Student: The target is a DUF4258 domain-containing protein from Halobacterium, possibly just one domain of it: MSLSIPRDPSHYQLTIHAKQRRRERDIPLDAIAATIEEGEVRRTHKSGSRLFVGDVAGRDEPLGVVADVTDGDIQTVCWRTS

The starting binder is a nanobody: QVKLEESGGGSVQTGGSLRLTCAASGRTSDIYTMGWFRQAPGKEREFVSGIILSTGKTGYADSVKGRFTISRDNAKNTVDLQMNSLKPEDTAIYYCAATDNLRPILRVSDVDYWGQGTQVTVSS

Folding the sequences together gives this model.
């Protein structure tokens, strides 16, 4: 049985911590939503967590969104340097 | 800091139409969803309609489906509510609302920014 990863941004919410990171790093909300919808999904070392990676117009660095896909909590967001 | 400013309210007879506009200013990159709530005298503020700014996906309260249309103009940072076939029950103060999180606006507790409100009055 394959695991289905929700790609609708409305399944997710930024935690208070992730909101702070977003603002500190100047990450637009629509970039986070687009990365969840269309980004590459990668596993993390936590089984319920996934990393979404997407390109953002006007930036060289891709965006990373780390979320627990079972409860929808976005744990962190960052511009990826590699 | 996001500021929301409503316009377009007024008085109209049953069956008439009005168009409300909400203009967002300040740090508008913080906004994911915009929408409208309304509050009639003696009642709680209730959801009317919402729109996701990046996709244009819309939602409506059952009481306004088919009569109200929400739309956006991202170049102007505005959201409009076209209200057709107005009924006396639509009389209320209409508030623009916005969120800084990814979920759609459905409840008062979802809203991060409010406008000051504009009166809509529908007479018999």
């Amino acid at each position: 049985m394959s695991l289905s990863i929700p790609r609708d941004p409305s399944h997710y919410q930024l935690t208070i911590h992730a909101k702070q990171r977003r603002r500190e790093r100047d990450i637009p909300l629509d970039a986070i939503a687009a990365t969840i919808e269309e980004g590459e999904v990668r596993r993390t070392h936590k089984s319920g967590s996934r990393l979404f990676v997407g390109d953002v117009a006007g930036r060289d660095e891709p965006l990373g969104v780390v979320a627990d896909v079972t409860d929808g909590d976005i744990q962190t967001v960052c511009w990826r340097t590699s | 800091q996001v500021k929301l400013e409503e316009s377009g309210g007024g008085s109209v007879q049953t069956g008439g139409s009005l168009r409300l506009t909400c203009a967002a200013s300040g740090r508008t990159s913080d906004i994911y969803t915009m929408g409208w709530f309304r509050q009639a005298p003696g009642k709680e503020r209730e959801f009317v309609s919402g729109i996701i700014l990046s996709t244009g996906k819309t939602g409506y309260a059952d009481s306004v489906k088919g009569r109200f249309t929400i739309s956006r103009d991202n170049a102007k940072n505005t959201v409009d509510l076209q209200m057709n076939s107005l009924k006396p029950e639509d009389t209320a103060i209409y508030y623009c609302a916005a969120t800084d999180n990814l979920r759609p606006i459905l409840r008062v507790s979802d809203v991060d920014y409010w406008g000051q409100g504009t009166q809509v009055t529908v007479s018999s």

Where do they meet?

Tutor: Numbering each chain sequentially, without an antibody scheme, the target's site includes helical Pro9, Ser10, Lys19, Arg22, Arg23, Leu29, Asp30, Ile32 and Ala33, loop residues Tyr12, Gln13 and Leu14, and Ile74 on a strand. The nanobody starts out gripping it with its CDR1 and CDR3 loops. All structures and binding changes here are computed, with nothing measured. Each trial alters the incumbent, the best binder so far, and only improvements carry forward.

Student: The first trial changes serine 29 to glycine and tyrosine 32 to valine in CDR1, and aspartate 100 to glutamate in CDR3. On the target, these respectively graze Arg22, lie against Leu29 and Ala33, and form a salt bridge with Lys19. Would I regret ordering this?

Tutor: Probably; predicted binding is far worse, with no reliable pose. Valine may be too small to replace the ring, but three simultaneous replacements leave the cause open.

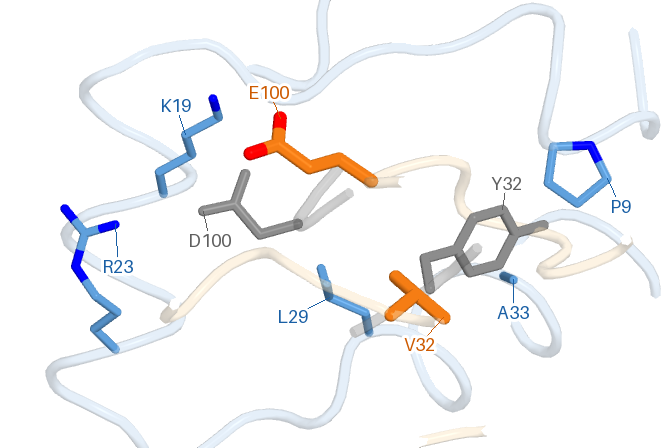
Aspartate 100 to glutamate and tyrosine 32 to valine, with old side chains gray, new ones orange, and target Lys19, Arg23, Leu29 and Ala33 blue. Dashes in these pictures mark polar contacts in a single prediction; the description keeps to bonds found in a majority of the models.

Student: CDR3's Leu102 rests on target Leu14. Is leucine 102 to glutamate deleterious?

Tutor: Yes, severely, in the prediction, and no convincing complex forms. Burying a charge against a hydrophobic patch is probably too costly.

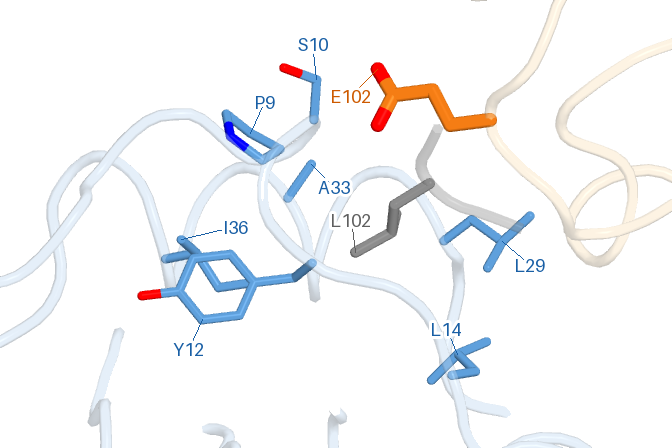
Leucine 102 to glutamate, near target Pro9, Leu14 and Leu29.

Student: Take aspartate 100 to glutamate alone, at the bridge to target Lys19. True or false: binding changes very little.

Tutor: True, as modelled. Glutamate reaches target Arg22 and Arg23 and lies against Lys19 and Leu29, while binder Asn101 loses its packing with target Leu14 and Lys19. Gains and losses seem to cancel.

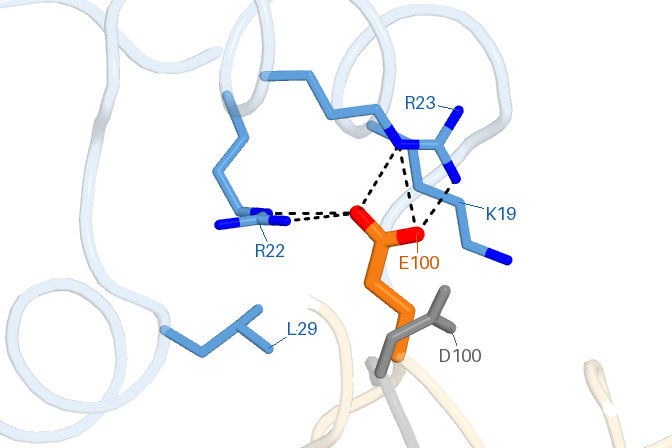
Aspartate 100 to glutamate, with target Lys19, Arg22, Arg23 and Leu29.

Student: CDR1's Arg27 only brushes target Arg23. Would I regret arginine 27 to asparagine?

Tutor: Not really; expected binding is about the same. Asparagine makes no lasting contact, and arginine probably contributes little to begin with.

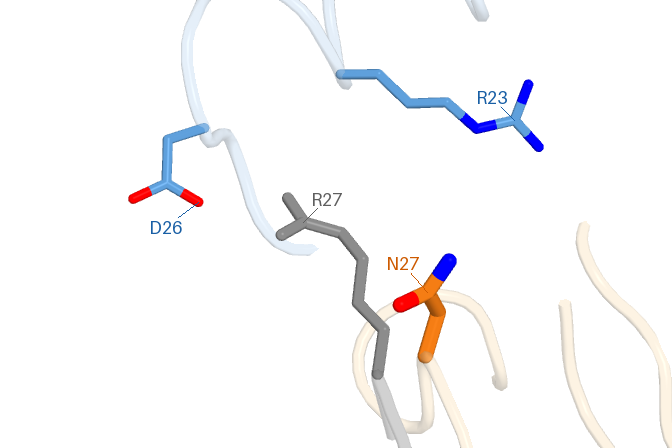
Arginine 27 to asparagine, near target Arg23 and Asp26.

Student: Is arginine 27 to glycine, at that same glancing contact, deleterious?

Tutor: No, it is predicted to be neutral. Glycine has no steady contact either, suggesting this side chain is dispensable. The starting design remains the incumbent.

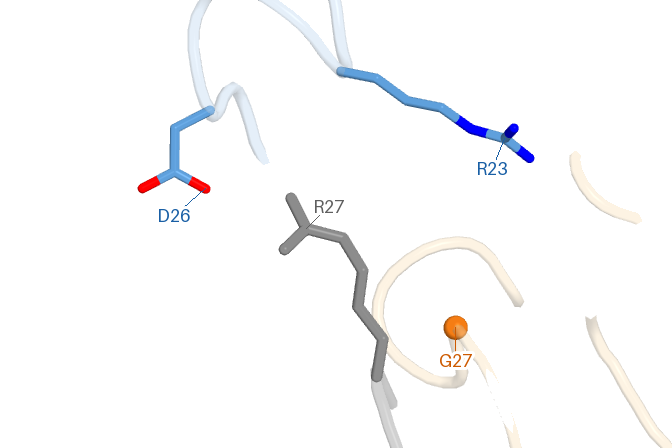
Arginine 27 to glycine, near target Arg23 and Asp26.

Student: Now threonine 55 to serine in CDR2, aspartate 100 to glutamate, and leucine 102 to phenylalanine. The first has no steady contact; the others meet target Lys19 and Leu14. True or false: binding hardly moves.

Tutor: False; computed binding improves, and all three enter the incumbent. Ser55 stays clear, Glu100 again bridges to target Arg22 and Arg23, and Phe102 settles against target Pro9 and Ile32. Binder Arg103 also hydrogen-bonds to the backbone of target Ser10. The ring plausibly fills the hydrophobic patch better, though this trial cannot separate the contributions.

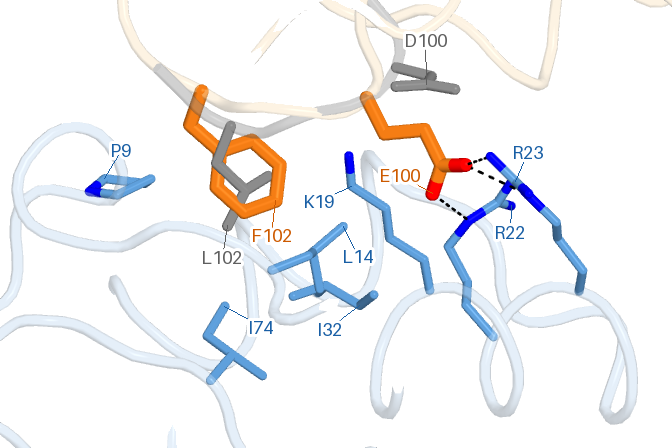
Leucine 102 to phenylalanine and aspartate 100 to glutamate, with target Pro9, Arg22, Arg23 and Ile32.

Student: CDR3's Pro104, initially against target Ser10, now has no steady contact. Would I regret proline 104 to isoleucine?

Tutor: No, it improves predicted binding and joins the incumbent. Isoleucine makes no steady contact itself, but binder Phe102 gains target Ala33, binder Asp30 gains target Arg23, and binder Ser54 hydrogen-bonds to the target's own Asp30. Binder Arg27 and Arg103 each lose a polar contact. Removing proline's backbone constraint may let the loop seat differently.

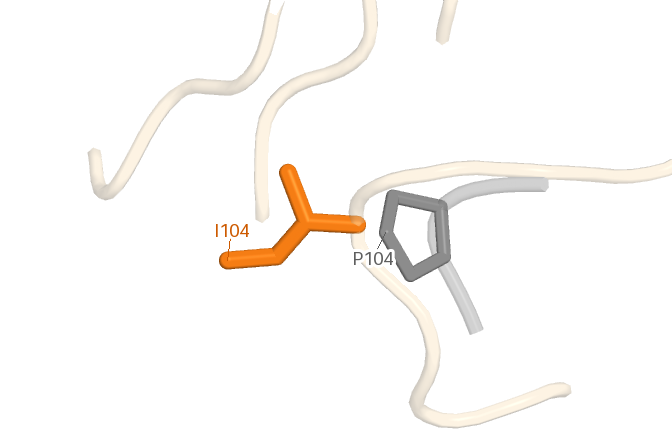
Proline 104 to isoleucine, with no target residue close enough to draw.

Student: Consider aspartate 30 to serine, serine 54 to threonine, and glutamate 100 to arginine. Both acids pair with target Arg22 and Arg23, and the serine bonds to target Asp30. Is this deleterious?

Tutor: Yes, strongly so in the model, which finds no trustworthy pose. Removing two acids and adding a positive charge opposite a basic helix is a likely cause, though no replacement is isolated.

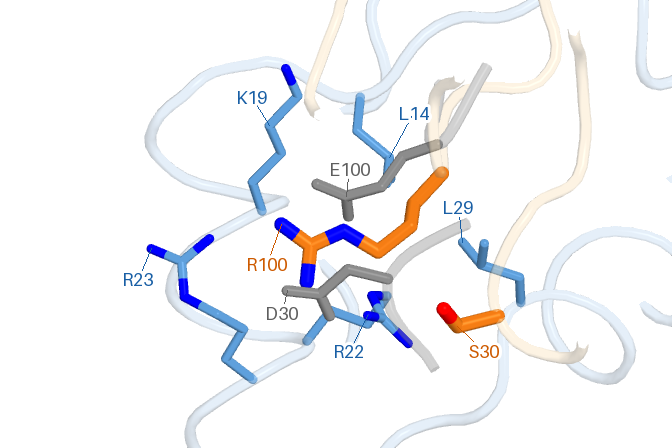
Glutamate 100 to arginine and aspartate 30 to serine, with target Lys19, Arg22 and Arg23.

Student: Next come isoleucine 31 to tyrosine, serine 54 to aspartate, and glutamate 100 to aspartate. On the target, these respectively skim Leu29, bond to Asp30, and pair with Arg22 and Arg23. True or false: little changes.

Tutor: False; predicted binding deteriorates sharply, leaving no dependable pose. Binder Asp54 might repel target Asp30, or the tyrosine might crowd the interface, but blame cannot be assigned.

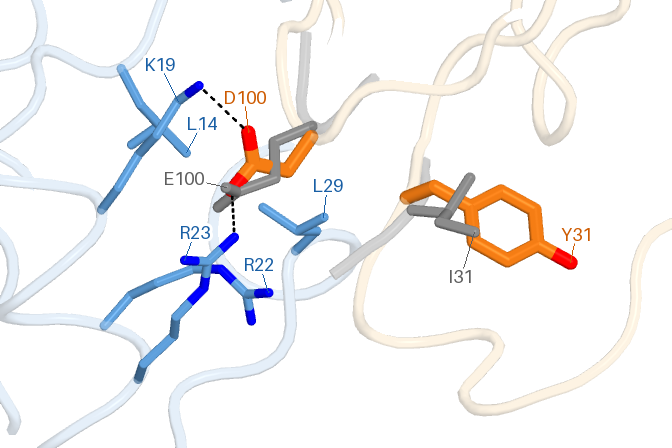
Glutamate 100 to aspartate and isoleucine 31 to tyrosine, with target Lys19, Arg22, Arg23 and Leu29.

Student: Binder Tyr32 still covers target Leu29 and Ala33. Would I regret tyrosine 32 to isoleucine?

Tutor: Probably; modelled binding gets much worse, and the pose becomes uncertain. Hydrophobicity alone seems insufficient: a branched side chain may lack the ring's reach and flat face. That also fits the earlier trial containing valine here.

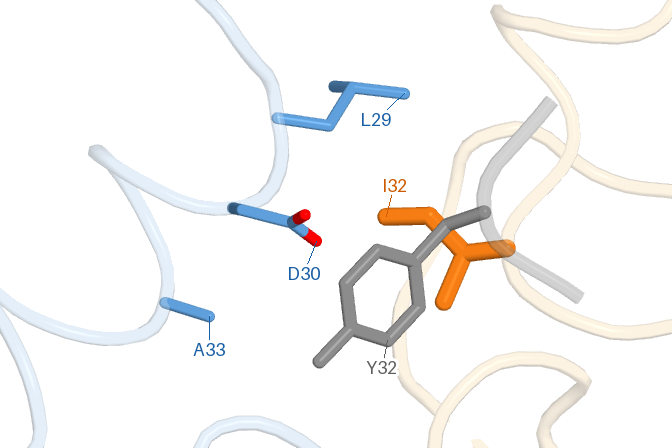
Tyrosine 32 to isoleucine, with target Leu29, Asp30 and Ala33.

Student: Try aspartate 30 to glutamate, with arginine 103 to lysine and aspartate 112 to glutamate in CDR3. On the target, these bridge to Arg22 and Arg23, graze Ser10 and Gln13, and bridge to Lys19. Is that deleterious?

Tutor: Yes, predicted binding falls steeply. All three keep their partners, although binder Ser54 loses its bond to target Asp30. The contacts don't fully explain so large a drop.

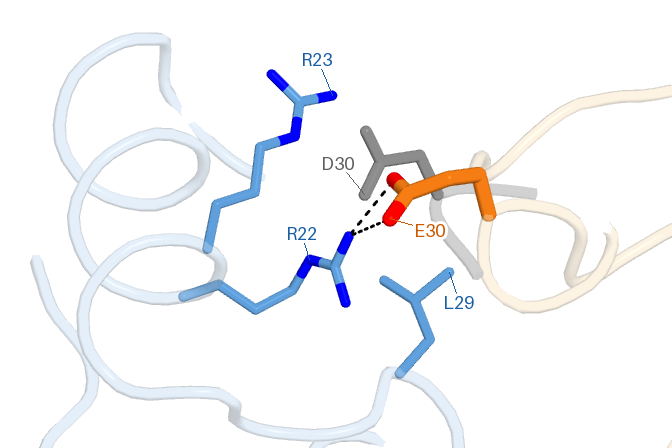
Aspartate 30 to glutamate, with target Arg22, Arg23 and Leu29.

Student: What about aspartate 30 to alanine, glutamate 100 to proline, and phenylalanine 102 to tyrosine? The acids hold target Arg22 and Arg23, and the ring touches target Pro9, Leu29, Ile32 and Ala33. True or false: binding barely shifts.

Tutor: False; computed binding deteriorates greatly, without a credible pose. Lost charges, a constrained backbone and a hydroxyl in the hydrophobic patch could each contribute.

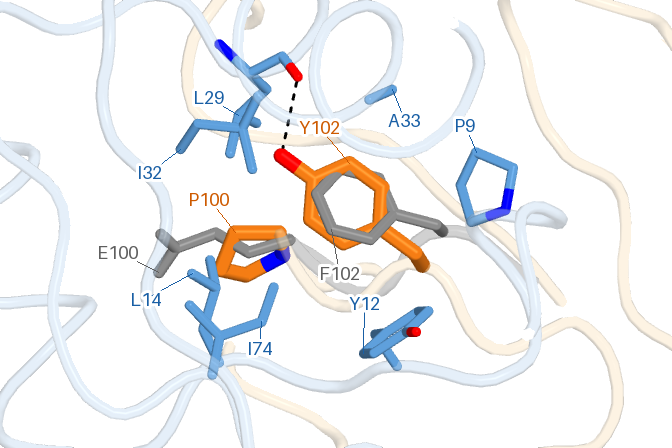
Phenylalanine 102 to tyrosine and glutamate 100 to proline, with target Pro9, Leu14, Leu29 and Ile32.

Student: Binder Glu100 pairs with target Arg22 and Arg23 and lies along Leu14, Lys19 and Leu29. Would I regret glutamate 100 to aspartate alone?

Tutor: No, predicted binding improves, making this the incumbent. The restored aspartate bridges to target Lys19 while touching Leu14 and Leu29, and binder Ser29 gains a backbone hydrogen bond to target Arg22. The two acids tie in the starting design, so the shorter one's advantage probably depends on the altered loop around it.

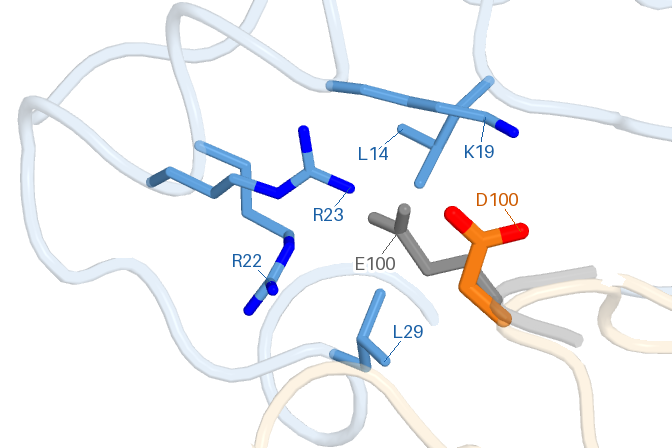
Glutamate 100 to aspartate, with target Leu14, Lys19, Arg22, Arg23 and Leu29.

Student: Binder Asp30 holds target Arg22 and Arg23. Is aspartate 30 to glutamate deleterious by itself?

Tutor: Yes, it is predicted to weaken binding. Both salt bridges survive, with added packing against target Arg23, so the contacts offer no clear explanation. Perhaps the longer chain fits less comfortably.

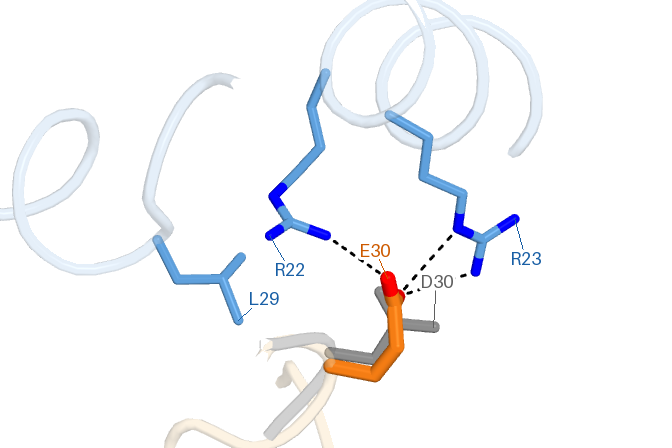
Aspartate 30 to glutamate, with target Arg22, Arg23 and Leu29.

Student: Binder Ser29 has that backbone bond to target Arg22. True or false: serine 29 to glycine changes binding very little.

Tutor: True, by the prediction. Glycine only brushes target Arg22 and Leu29, so the bond appears to be worth little. The incumbent keeps serine.

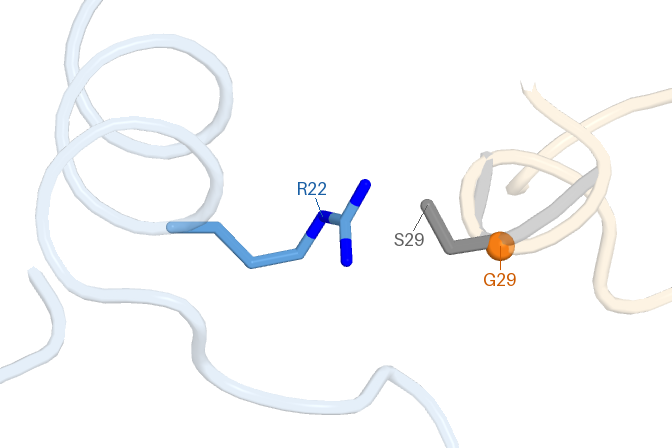
Serine 29 to glycine, beside target Arg22.

Student: Binder Asp112 pairs with target Lys19. Would I regret aspartate 112 to glutamate?

Tutor: Not really; expected binding is essentially unchanged, so aspartate stays. Glutamate pairs with target Arg23 instead, apparently trading one salt bridge for a comparable one.

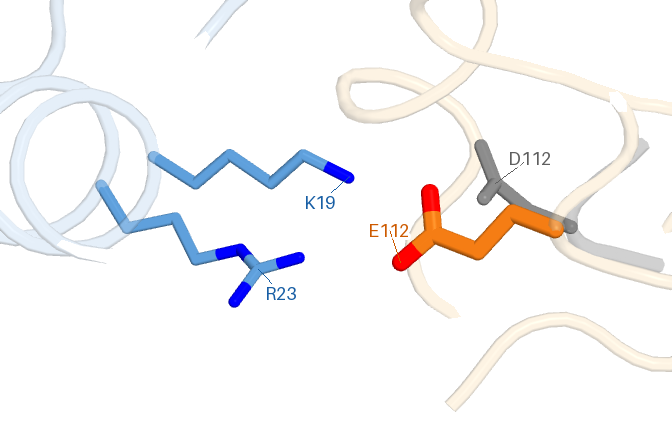
Aspartate 112 to glutamate, with target Lys19 and Arg23.

Student: Take threonine 28 to isoleucine, serine 55 to threonine, and phenylalanine 102 to leucine. Only the phenylalanine has steady contacts, with target Pro9, Ile32 and Ala33. Is the combination deleterious?

Tutor: Yes, heavily, as computed. Of those partners leucine keeps only Pro9, and the other two replacements make no steady contact. Binder Ser54 loses its hydrogen bond and Asp112 its salt bridge. Reduced packing is a plausible cause, though not isolated here.

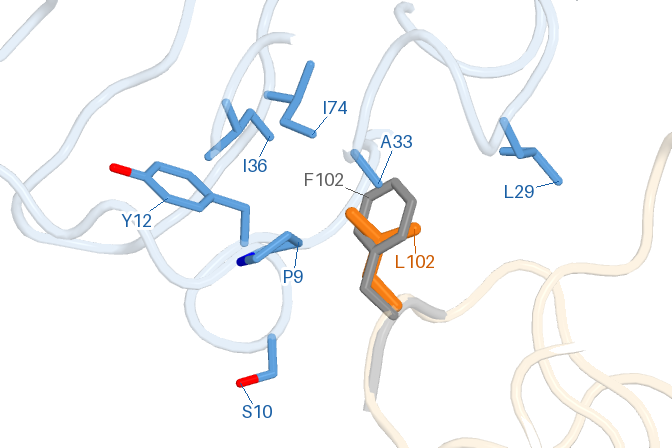
Phenylalanine 102 to leucine, with target Pro9, Leu29 and Ala33.

Student: Now serine 54 to glycine, with threonine 99 to serine and serine 109 to arginine in CDR3. Only Ser54 engages the target, at Asp30. True or false: binding stays much the same.

Tutor: False; predicted binding deteriorates badly. None of the new residues holds the target, and binder Asp112 loses target Lys19, although binder Arg103 gains bonds to target Ser10 and Gln13. The missing serine hydroxyl may matter, but so may changes in loop shape.

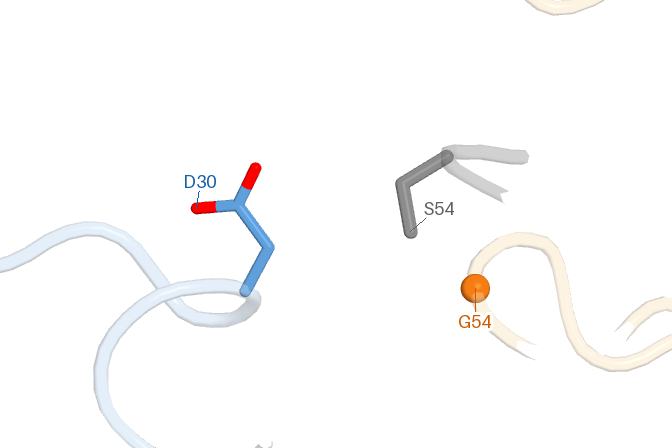
Serine 54 to glycine, beside target Asp30.

Student: Would I regret phenylalanine 102 to leucine alone, at its contact with target Pro9, Ile32 and Ala33?

Tutor: Probably; modelled binding gets far worse. Leucine again retains only Pro9, while binder Asp100 loses its packing on target Leu14. This isolates the ring's importance in the incumbent, probably because it spans a patch that leucine cannot fill.

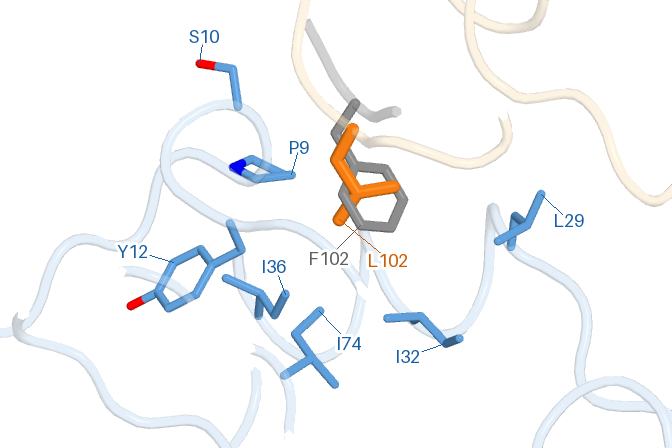
Phenylalanine 102 to leucine, with target Pro9, Leu29 and Ile32.

Student: Which design comes out best?

Tutor: The one carrying threonine 55 to serine, leucine 102 to phenylalanine and proline 104 to isoleucine, with Asp100 restored. Its interface is confidently modelled, and it is predicted to bind far better than the start.

Its sequence is: QVKLEESGGGSVQTGGSLRLTCAASGRTSDIYTMGWFRQAPGKEREFVSGIILSSGKTGYADSVKGRFTISRDNAKNTVDLQMNSLKPEDTAIYYCAATDNFRIILRVSDVDYWGQGTQVTVSS

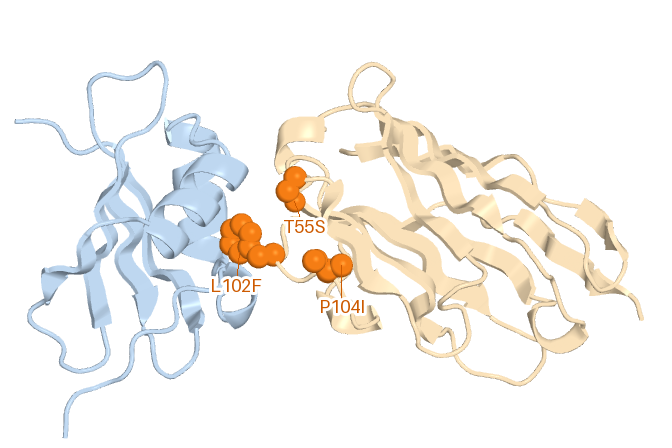
The whole final complex, target pale blue and binder pale orange, with side chains that differ from the start as orange spheres.

Student: So what does this target want?

Tutor: The predictions favor two aromatic rings on its hydrophobic surface: binder Phe102 against target Pro9, Ile32 and Ala33, and binder Tyr32 against target Leu29 and Ala33. They favor acids facing its basic helix, with binder Asp30 meeting target Arg22 and Arg23, and binder Asp100 and Asp112 meeting target Lys19. Aspartate is preferred at binder positions 30 and, in this loop, 100, while 112 accepts either acid.

Isoleucine beats proline at binder position 104, apparently indirectly. Binder Ser54 seems worth keeping for its bond to target Asp30, though it is never replaced alone, and binder positions 27 and 29 look tolerant. Avoid smaller aliphatic replacements for either ring, a negative charge at 102 and, more tentatively, removing the acids opposite the basic helix.